# Substitutions in a nanobody against an OmpA family protein

The surface this nanobody covers, on an OmpA family protein from Bacillaceae, is the edge of a beta strand and the helix beside it. Hydrophobic side chains lie between the two, with charged and polar ones around them. The binder meets this surface mostly through its third complementarity-determining loop, CDR3.

Target sequence: MLTTDDEEIKIQLPDEILFDHDKSDLKPDAQDTLNELIQSLETLKEDTVIQINGHTDSTGDDQYNMTLSENRAKAIEAYLRQSEKVNHMQISIHGFGETRPIAPNNTEEGKAKNRRVEIVINPK

Starting binder: EVQLLESGGGLVQAGDSLRLSCAASGRTPSINTMGWFRQAPGKEREFVAAISWSGDDTYYADSVKGRFTISRDNAKNTVYLQMNSLKPEDTAIYYCAAATFEIEYGPNNPALYAYWGQGTQVTVSS

The two are predicted to dock like this:
Amino acid sequence: MLTTDDEEIKIQLPDEILFDHDKSDLKPDAQDTLNELIQSLETLKEDTVIQINGHTDSTGDDQYNMTLSENRAKAIEAYLRQSEKVNHMQISIHGFGETRPIAPNNTEEGKAKNRRVEIVINPK
Amino acid sequence: EVQLLESGGGLVQAGDSLRLSCAASGRTPSINTMGWFRQAPGKEREFVAAISWSGDDTYYADSVKGRFTISRDNAKNTVYLQMNSLKPEDTAIYYCAAATFEIEYGPNNPALYAYWGQGTQVTVSS
Repeated sequence: MLTTDDEEIKIQLPDEILFDHDKSDLKPDAQDTLNELIQSLETLKEDTVIQINGHTDSTGDDQYNMTLSENRAKAIEAYLRQSEKVNHMQISIHGFGETRPIAPNNTEEGKAKNRRVEIVINPK
Repeated sequence: EVQLLESGGGLVQAGDSLRLSCAASGRTPSINTMGWFRQAPGKEREFVAAISWSGDDTYYADSVKGRFTISRDNAKNTVYLQMNSLKPEDTAIYYCAAATFEIEYGPNNPALYAYWGQGTQVTVSS
């Protein structure tokens, strides 16, 4: 039997609220959003599974974007693990670079949507 | 710190309409999801509706679909709930809620919302 605590949750975090251009160190302003996310995660069951997926737009070198997106996902993971309860959850990270767009890369609006970190809770 | 202020509640008769507003203020660089929950006396808080920052994604509880419409004015950082064809069962304290991240799936989960208003009473008499 599934409960609301076991349902898949998918959250998008735009890179521009988390990181400066070409950086994987978290901006000070990112703390408000990430602390909010921690509070939400702390209400969930201890066997919660979390995926943190980094993404870029198609601008620049694809291998560079793979590394950047992976390092960004790692930075988010490290921040979330400051919570003792979240640290005991199963967390995986992936950098996808530009390979998983959710919008067209031929517009600035679409590129902005693709530059994101995706948090999936209890993935199906 | 985000502060949410609801307004527009009141006492109405069944079949009437009301429009609730929720203005967000304070340190709010990116509120990406706003929603409404309600709580009747002695009951758990229940989801009513949610809307993304872009306005493209809206979600409604089954009990209000077709009667309630959520909308937002990003320039004013305000979300609205137009409540039509009100029923006595809609009587509750209505709470505005907000998250600084976009909830693509699962916006009915109150744990995802970090910011809550004080609530506005809606009473629907028969």

All structures and binding outcomes here are computational estimates, and none has been measured. Residues are numbered sequentially along each chain, without an antibody numbering scheme. Each candidate makes one substitution in the baseline, the best design so far, which changes only when a candidate outperforms it.

1. Y105D replaces a CDR3 tyrosine that lies against target E8 and K10 and shares a backbone hydrogen bond with K10. Against the starting baseline, the predicted binding outcome is a wash. D105 keeps that bond and touches target I9 and K10, though its negative charge sits near E8, while binder E104 adds contact with target Q12. The ring appears dispensable.

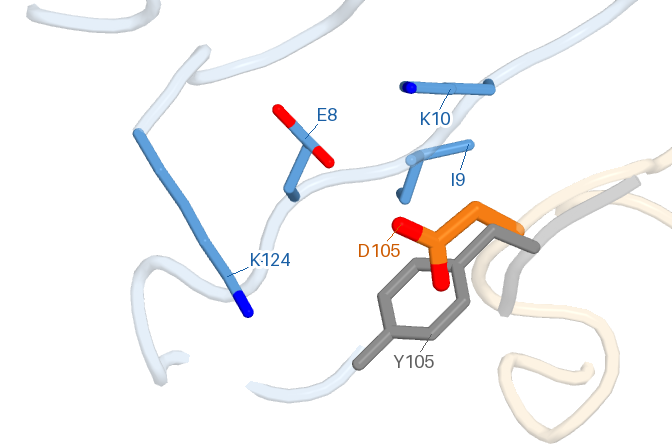
Y105D beside target E8, I9 and K10, with the old side chain gray, the new one orange and target residues blue. Dashes in these pictures mark polar contacts in a single prediction; the text follows the consensus of the predictions, so the two can differ.

2. R27K changes a CDR1 arginine that forms a salt bridge with target D32. Predicted binding is essentially unaffected. The lysine finds no stable partner, which suggests the bridge contributes little.

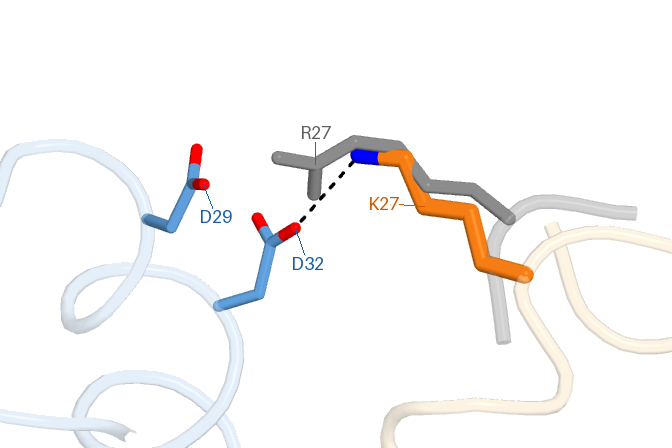
R27K with target D29 and D32.

3. F101N puts a small polar amide in place of the CDR3 ring nestled among target I11 and L13 on the strand and E36 and L37 on the helix. Computed affinity moves sharply downward. The variant cannot be placed reliably, plausibly because asparagine cannot fill this largely hydrophobic groove.

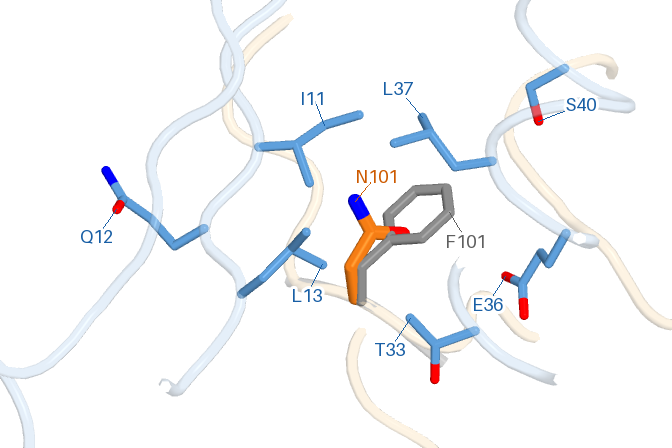
F101N laid onto the baseline's pose, with target I11, L13, E36 and L37.

4. L112K alters a CDR3 leucine resting on target I9. Affinity is estimated to be far lower than the baseline's. No dependable bound structure emerges, but bringing a charge against a hydrophobic side chain is a likely cost.

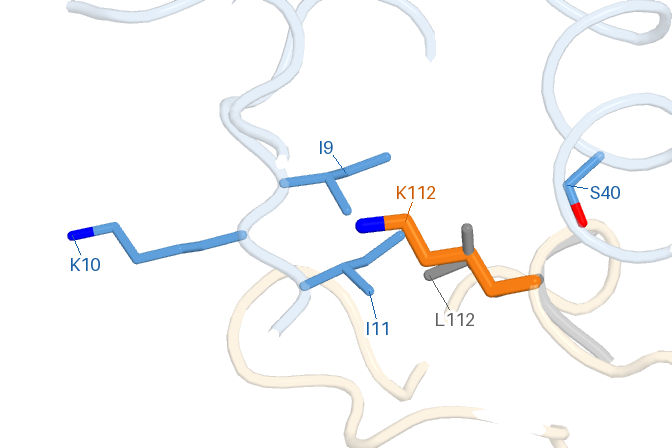
L112K with target I9, I11 and S40.

5. S30Y enlarges a CDR1 serine that has no lasting contact with the target. The modelled outcome is neither a gain nor a loss. The tyrosine reaches target I17, but this extra contact seems to add little.

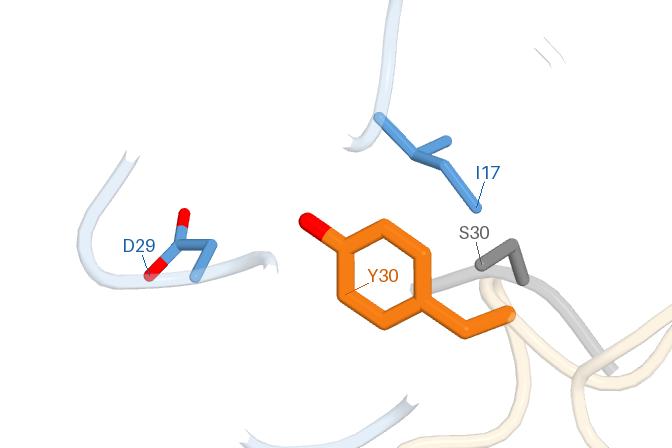
S30Y with target I17 and D29.

6. A99F puts a ring on a CDR3 alanine that only grazes target E36. Predicted binding is diminished. F99 reaches target I11, and other CDR3 residues gain contacts with target I9, T33 and S40. However, binder T100 loses its backbone hydrogen bond to target E36, and both T100 and F101 lose their packing against it. The added bulk probably disturbs contacts worth more than the new ones.

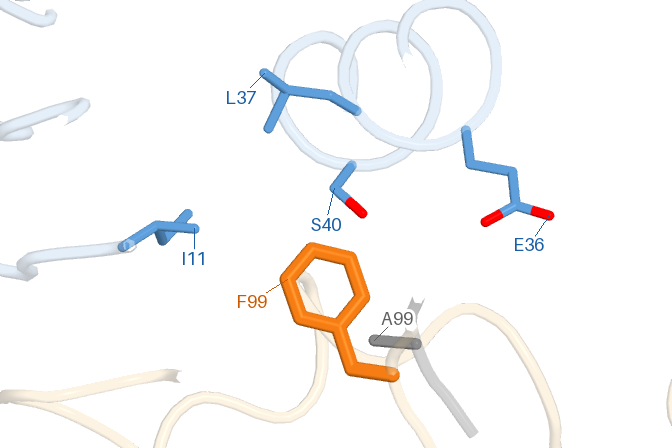
A99F with target I11, E36, L37 and S40.

7. I103V trims a carbon from a CDR3 isoleucine that just brushes target K10. Expected affinity moves downward. The variant's position on the target is uncertain, and so light a contact does not explain the loss.

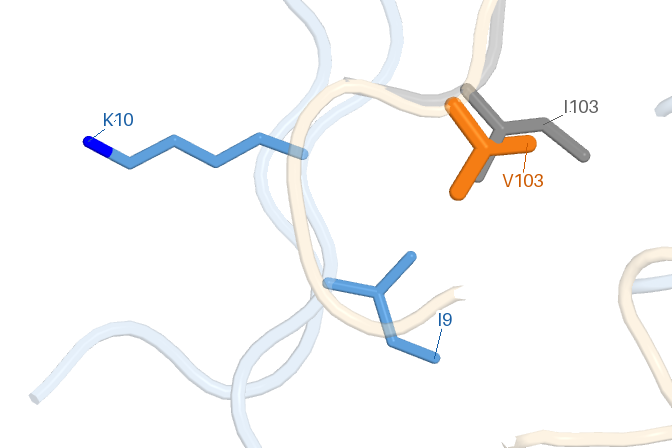
I103V with target I9 and K10.

8. A99M swaps the alanine at the fringe of target E36 for a long, flexible side chain. Affinity is estimated to be much lower than the baseline's, with no trustworthy bound arrangement. Since phenylalanine also loses, this position may have little room to spare.

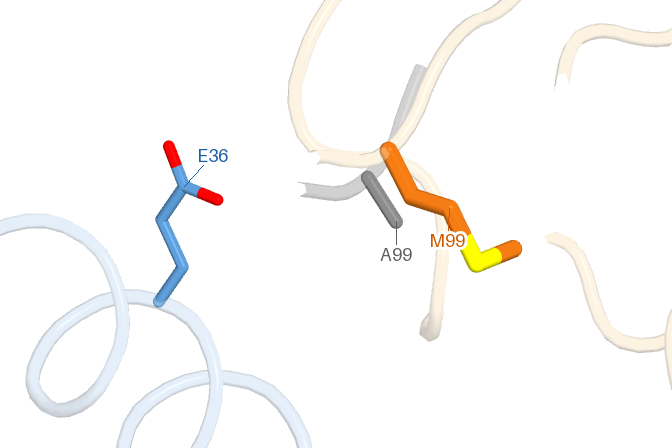
A99M with target E36.

9. L112G removes the side chain that leans on target I9. The predicted outcome is a loss. Glycine only skims target I9 and S40, and binder A111 loses contact with target T43. New contacts, from binder N109 to target T4 and binder E104 to target Q12, apparently cannot replace leucine's hydrophobic packing.

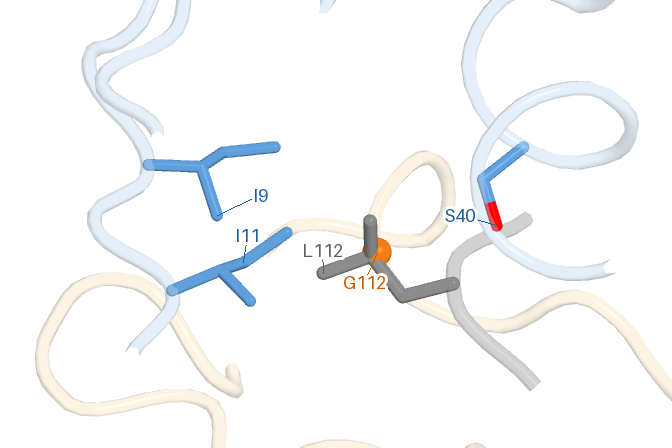
L112G with target I9, I11 and S40.

10. F101Y adds a hydroxyl to the ring seated among target I11, L13, E36 and L37. Modelled binding is about the same. Tyrosine keeps those contacts, reaches target T33 and hydrogen bonds to target S40. The ring seems to do the work, with the new bond perhaps only repaying the cost of taking the hydroxyl out of water.

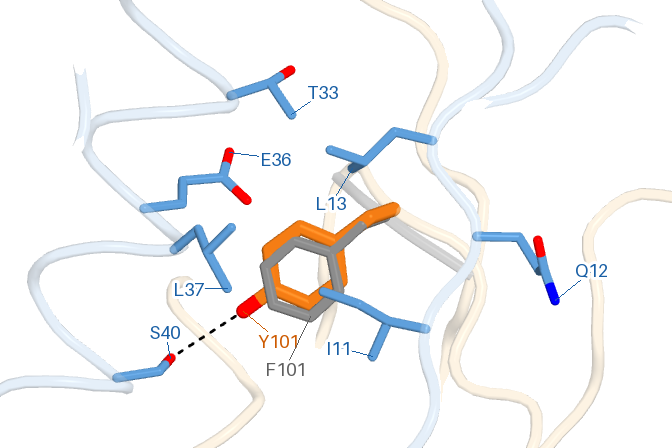
F101Y with target I11, L13, T33, E36, L37 and S40.

11. F101P replaces the same phenylalanine, which bridges the target's strand and helix, with proline. Predicted affinity falls steeply, and the binding geometry is unresolved. Proline likely leaves the groove empty and may also distort the loop's backbone.

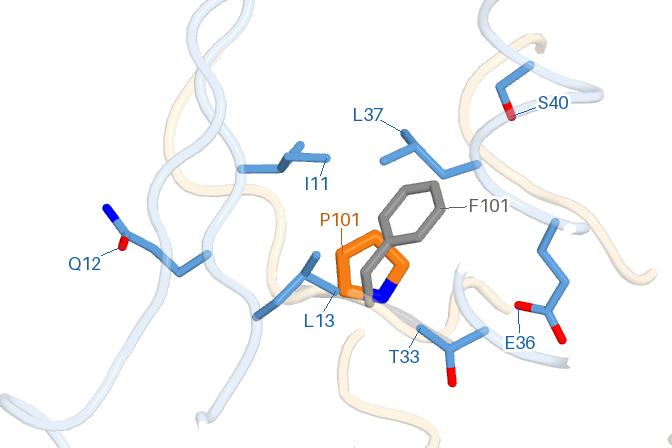
F101P with target I11, L13, E36 and L37.

12. F101I exchanges that groove-filling ring for a branched hydrophobic side chain. Estimated affinity is far below the baseline's, and no reliable complex is predicted. Hydrophobicity alone appears insufficient, perhaps because isoleucine is shorter and branches next to the backbone.

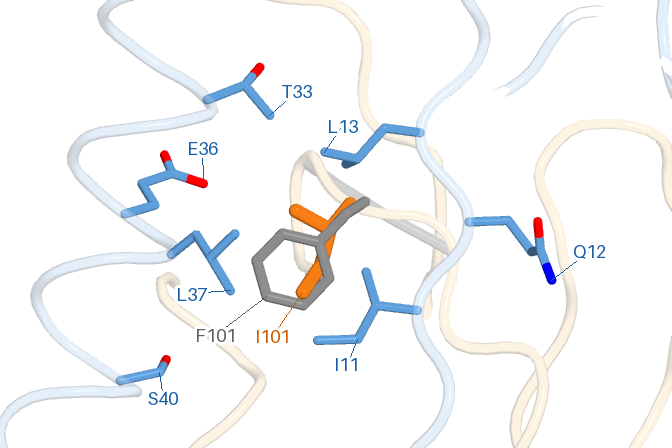
F101I with target I11, L13, E36 and L37.

13. T100I changes a CDR3 threonine that sits against target E36 and hydrogen bonds to it through both backbone and side chain. The computed outcome is a large loss. The new contacts cannot be read with confidence, but isoleucine has no hydroxyl to offer the glutamate, a likely cause.

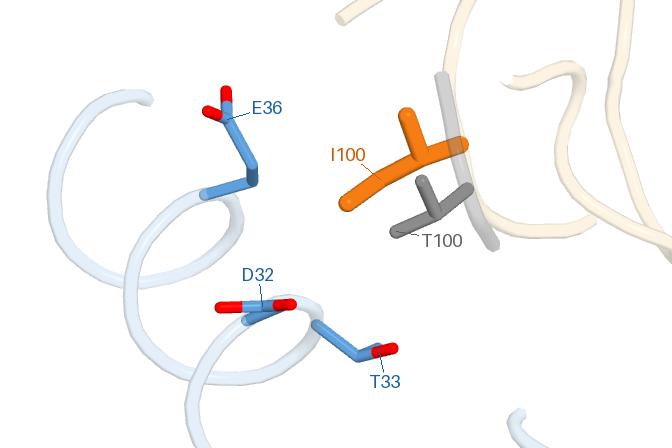
T100I with target D32, T33 and E36.

14. E104I replaces a CDR3 glutamate that lies against target K10, pairs with its backbone, hydrogen bonds to target Q12 and sits near the negative charge of target E118. Predicted binding is enhanced, and this candidate becomes the baseline. I104 keeps the backbone bond and rests against both K10 and Q12, while binder I103 now meets target I11. Relief of charge repulsion, closer packing and isoleucine's preference for strands may all contribute.

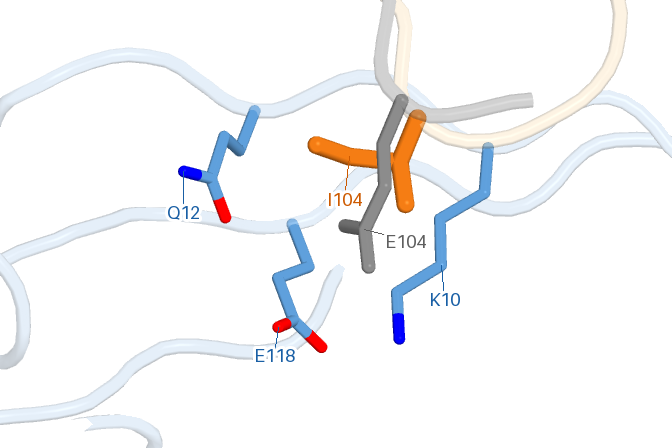
E104I with target K10, Q12 and E118.

15. D56N, made with E104I in place, neutralizes a CDR2 aspartate that has no consistent target partner. Computed affinity hardly moves. Asparagine finds no partner either, so this charge probably matters little.

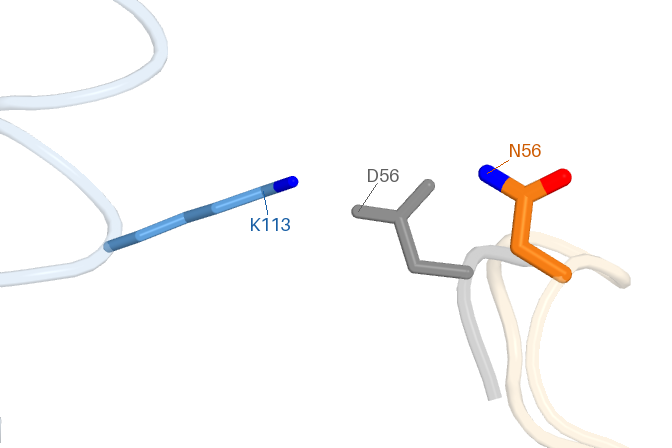
D56N with target K113.

16. Y105I changes the tyrosine that, in this baseline, touches target E8, I9 and K10 and pairs with the K10 backbone. Affinity is estimated to be higher, so Y105I joins E104I in the baseline. Isoleucine keeps the same partners, and contacts alone do not explain the gain. Its branched shape may steady the extended backbone better than tyrosine or aspartate does.

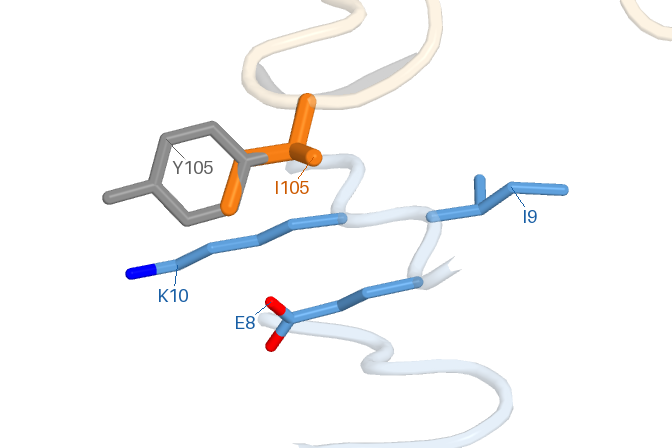
Y105I with target E8, I9 and K10.

17. F101L puts leucine where the ring meets target I11, L13, E36 and L37. Against the updated baseline, the predicted outcome is a loss. Leucine holds I11 and L37 but gives up L13 and E36, suggesting it is too small to span the groove.

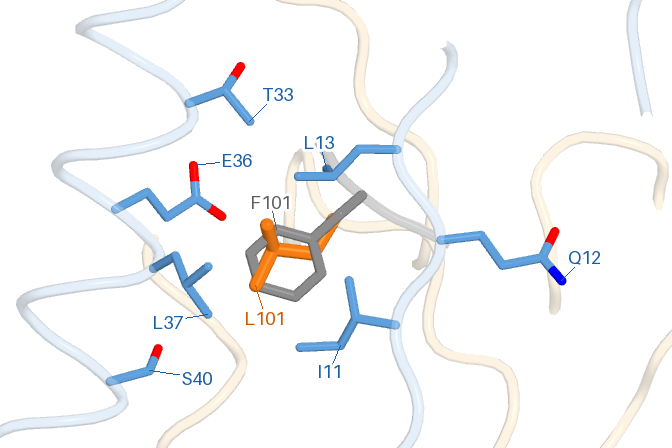
F101L with target I11, L13, E36 and L37.

18. F101W enlarges the ring lying among those same target residues. Modelled binding is largely unaffected, so phenylalanine stays. Tryptophan retains the contacts and adds target T33, while binder T100 loses its packing against target E36. The groove seems to accept a larger aromatic without rewarding it.

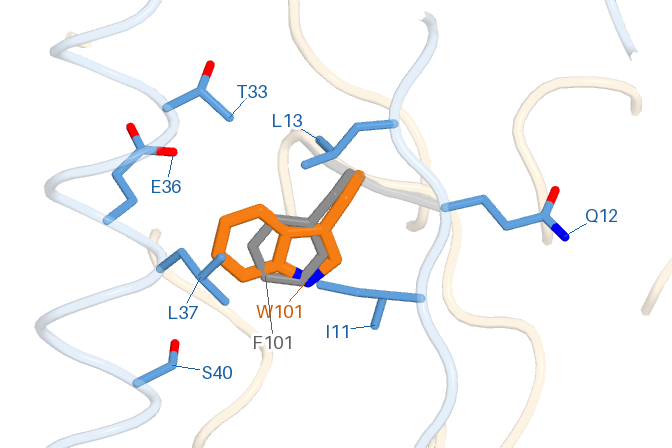
F101W with target I11, L13, T33, E36 and L37.

The best design carries E104I and Y105I. Its interface is modelled with confidence, and its predicted binding is far better than the starting binder's.

Final binder: EVQLLESGGGLVQAGDSLRLSCAASGRTPSINTMGWFRQAPGKEREFVAAISWSGDDTYYADSVKGRFTISRDNAKNTVYLQMNSLKPEDTAIYYCAAATFEIIIGPNNPALYAYWGQGTQVTVSS

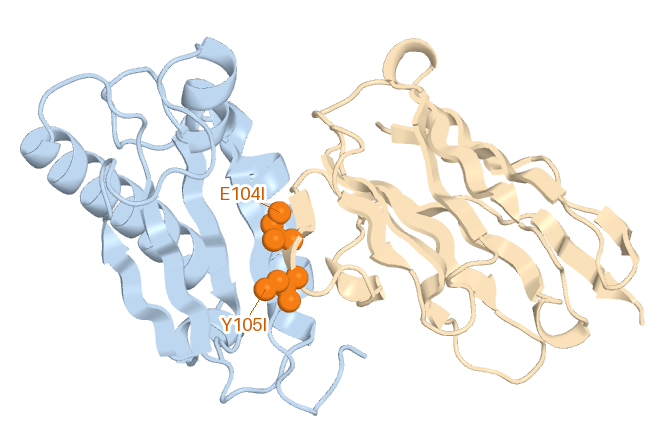
The final complex, with the target pale blue, the binder pale orange and the E104I and Y105I side chains as orange spheres.

The predictions favor a CDR3 that pairs with the target's strand while holding its helix. Along the strand, binder E102 bonds to the backbone of target Q12, and binder positions 104 and 105 to that of target K10. Uncharged, branched isoleucine is the best residue tried at both 104 and 105. Between strand and helix, binder position 101 calls for an aromatic ring, with phenylalanine, tyrosine and tryptophan about equal. Binder T100 supplies hydrogen bonds to target E36, and binder L112 gives target I9 a hydrophobic partner. Binder A111 and A114 also meet the helix, though neither is varied here.

The predictions disfavor nonaromatic residues at binder position 101, bulk at 99, trading the polar threonine at 100 for isoleucine, shortening I103, and charging or removing the side chain at 112. The substitutions tried in CDR1 and CDR2 make little predicted difference, so the modelled preference is for a closely fitted CDR3.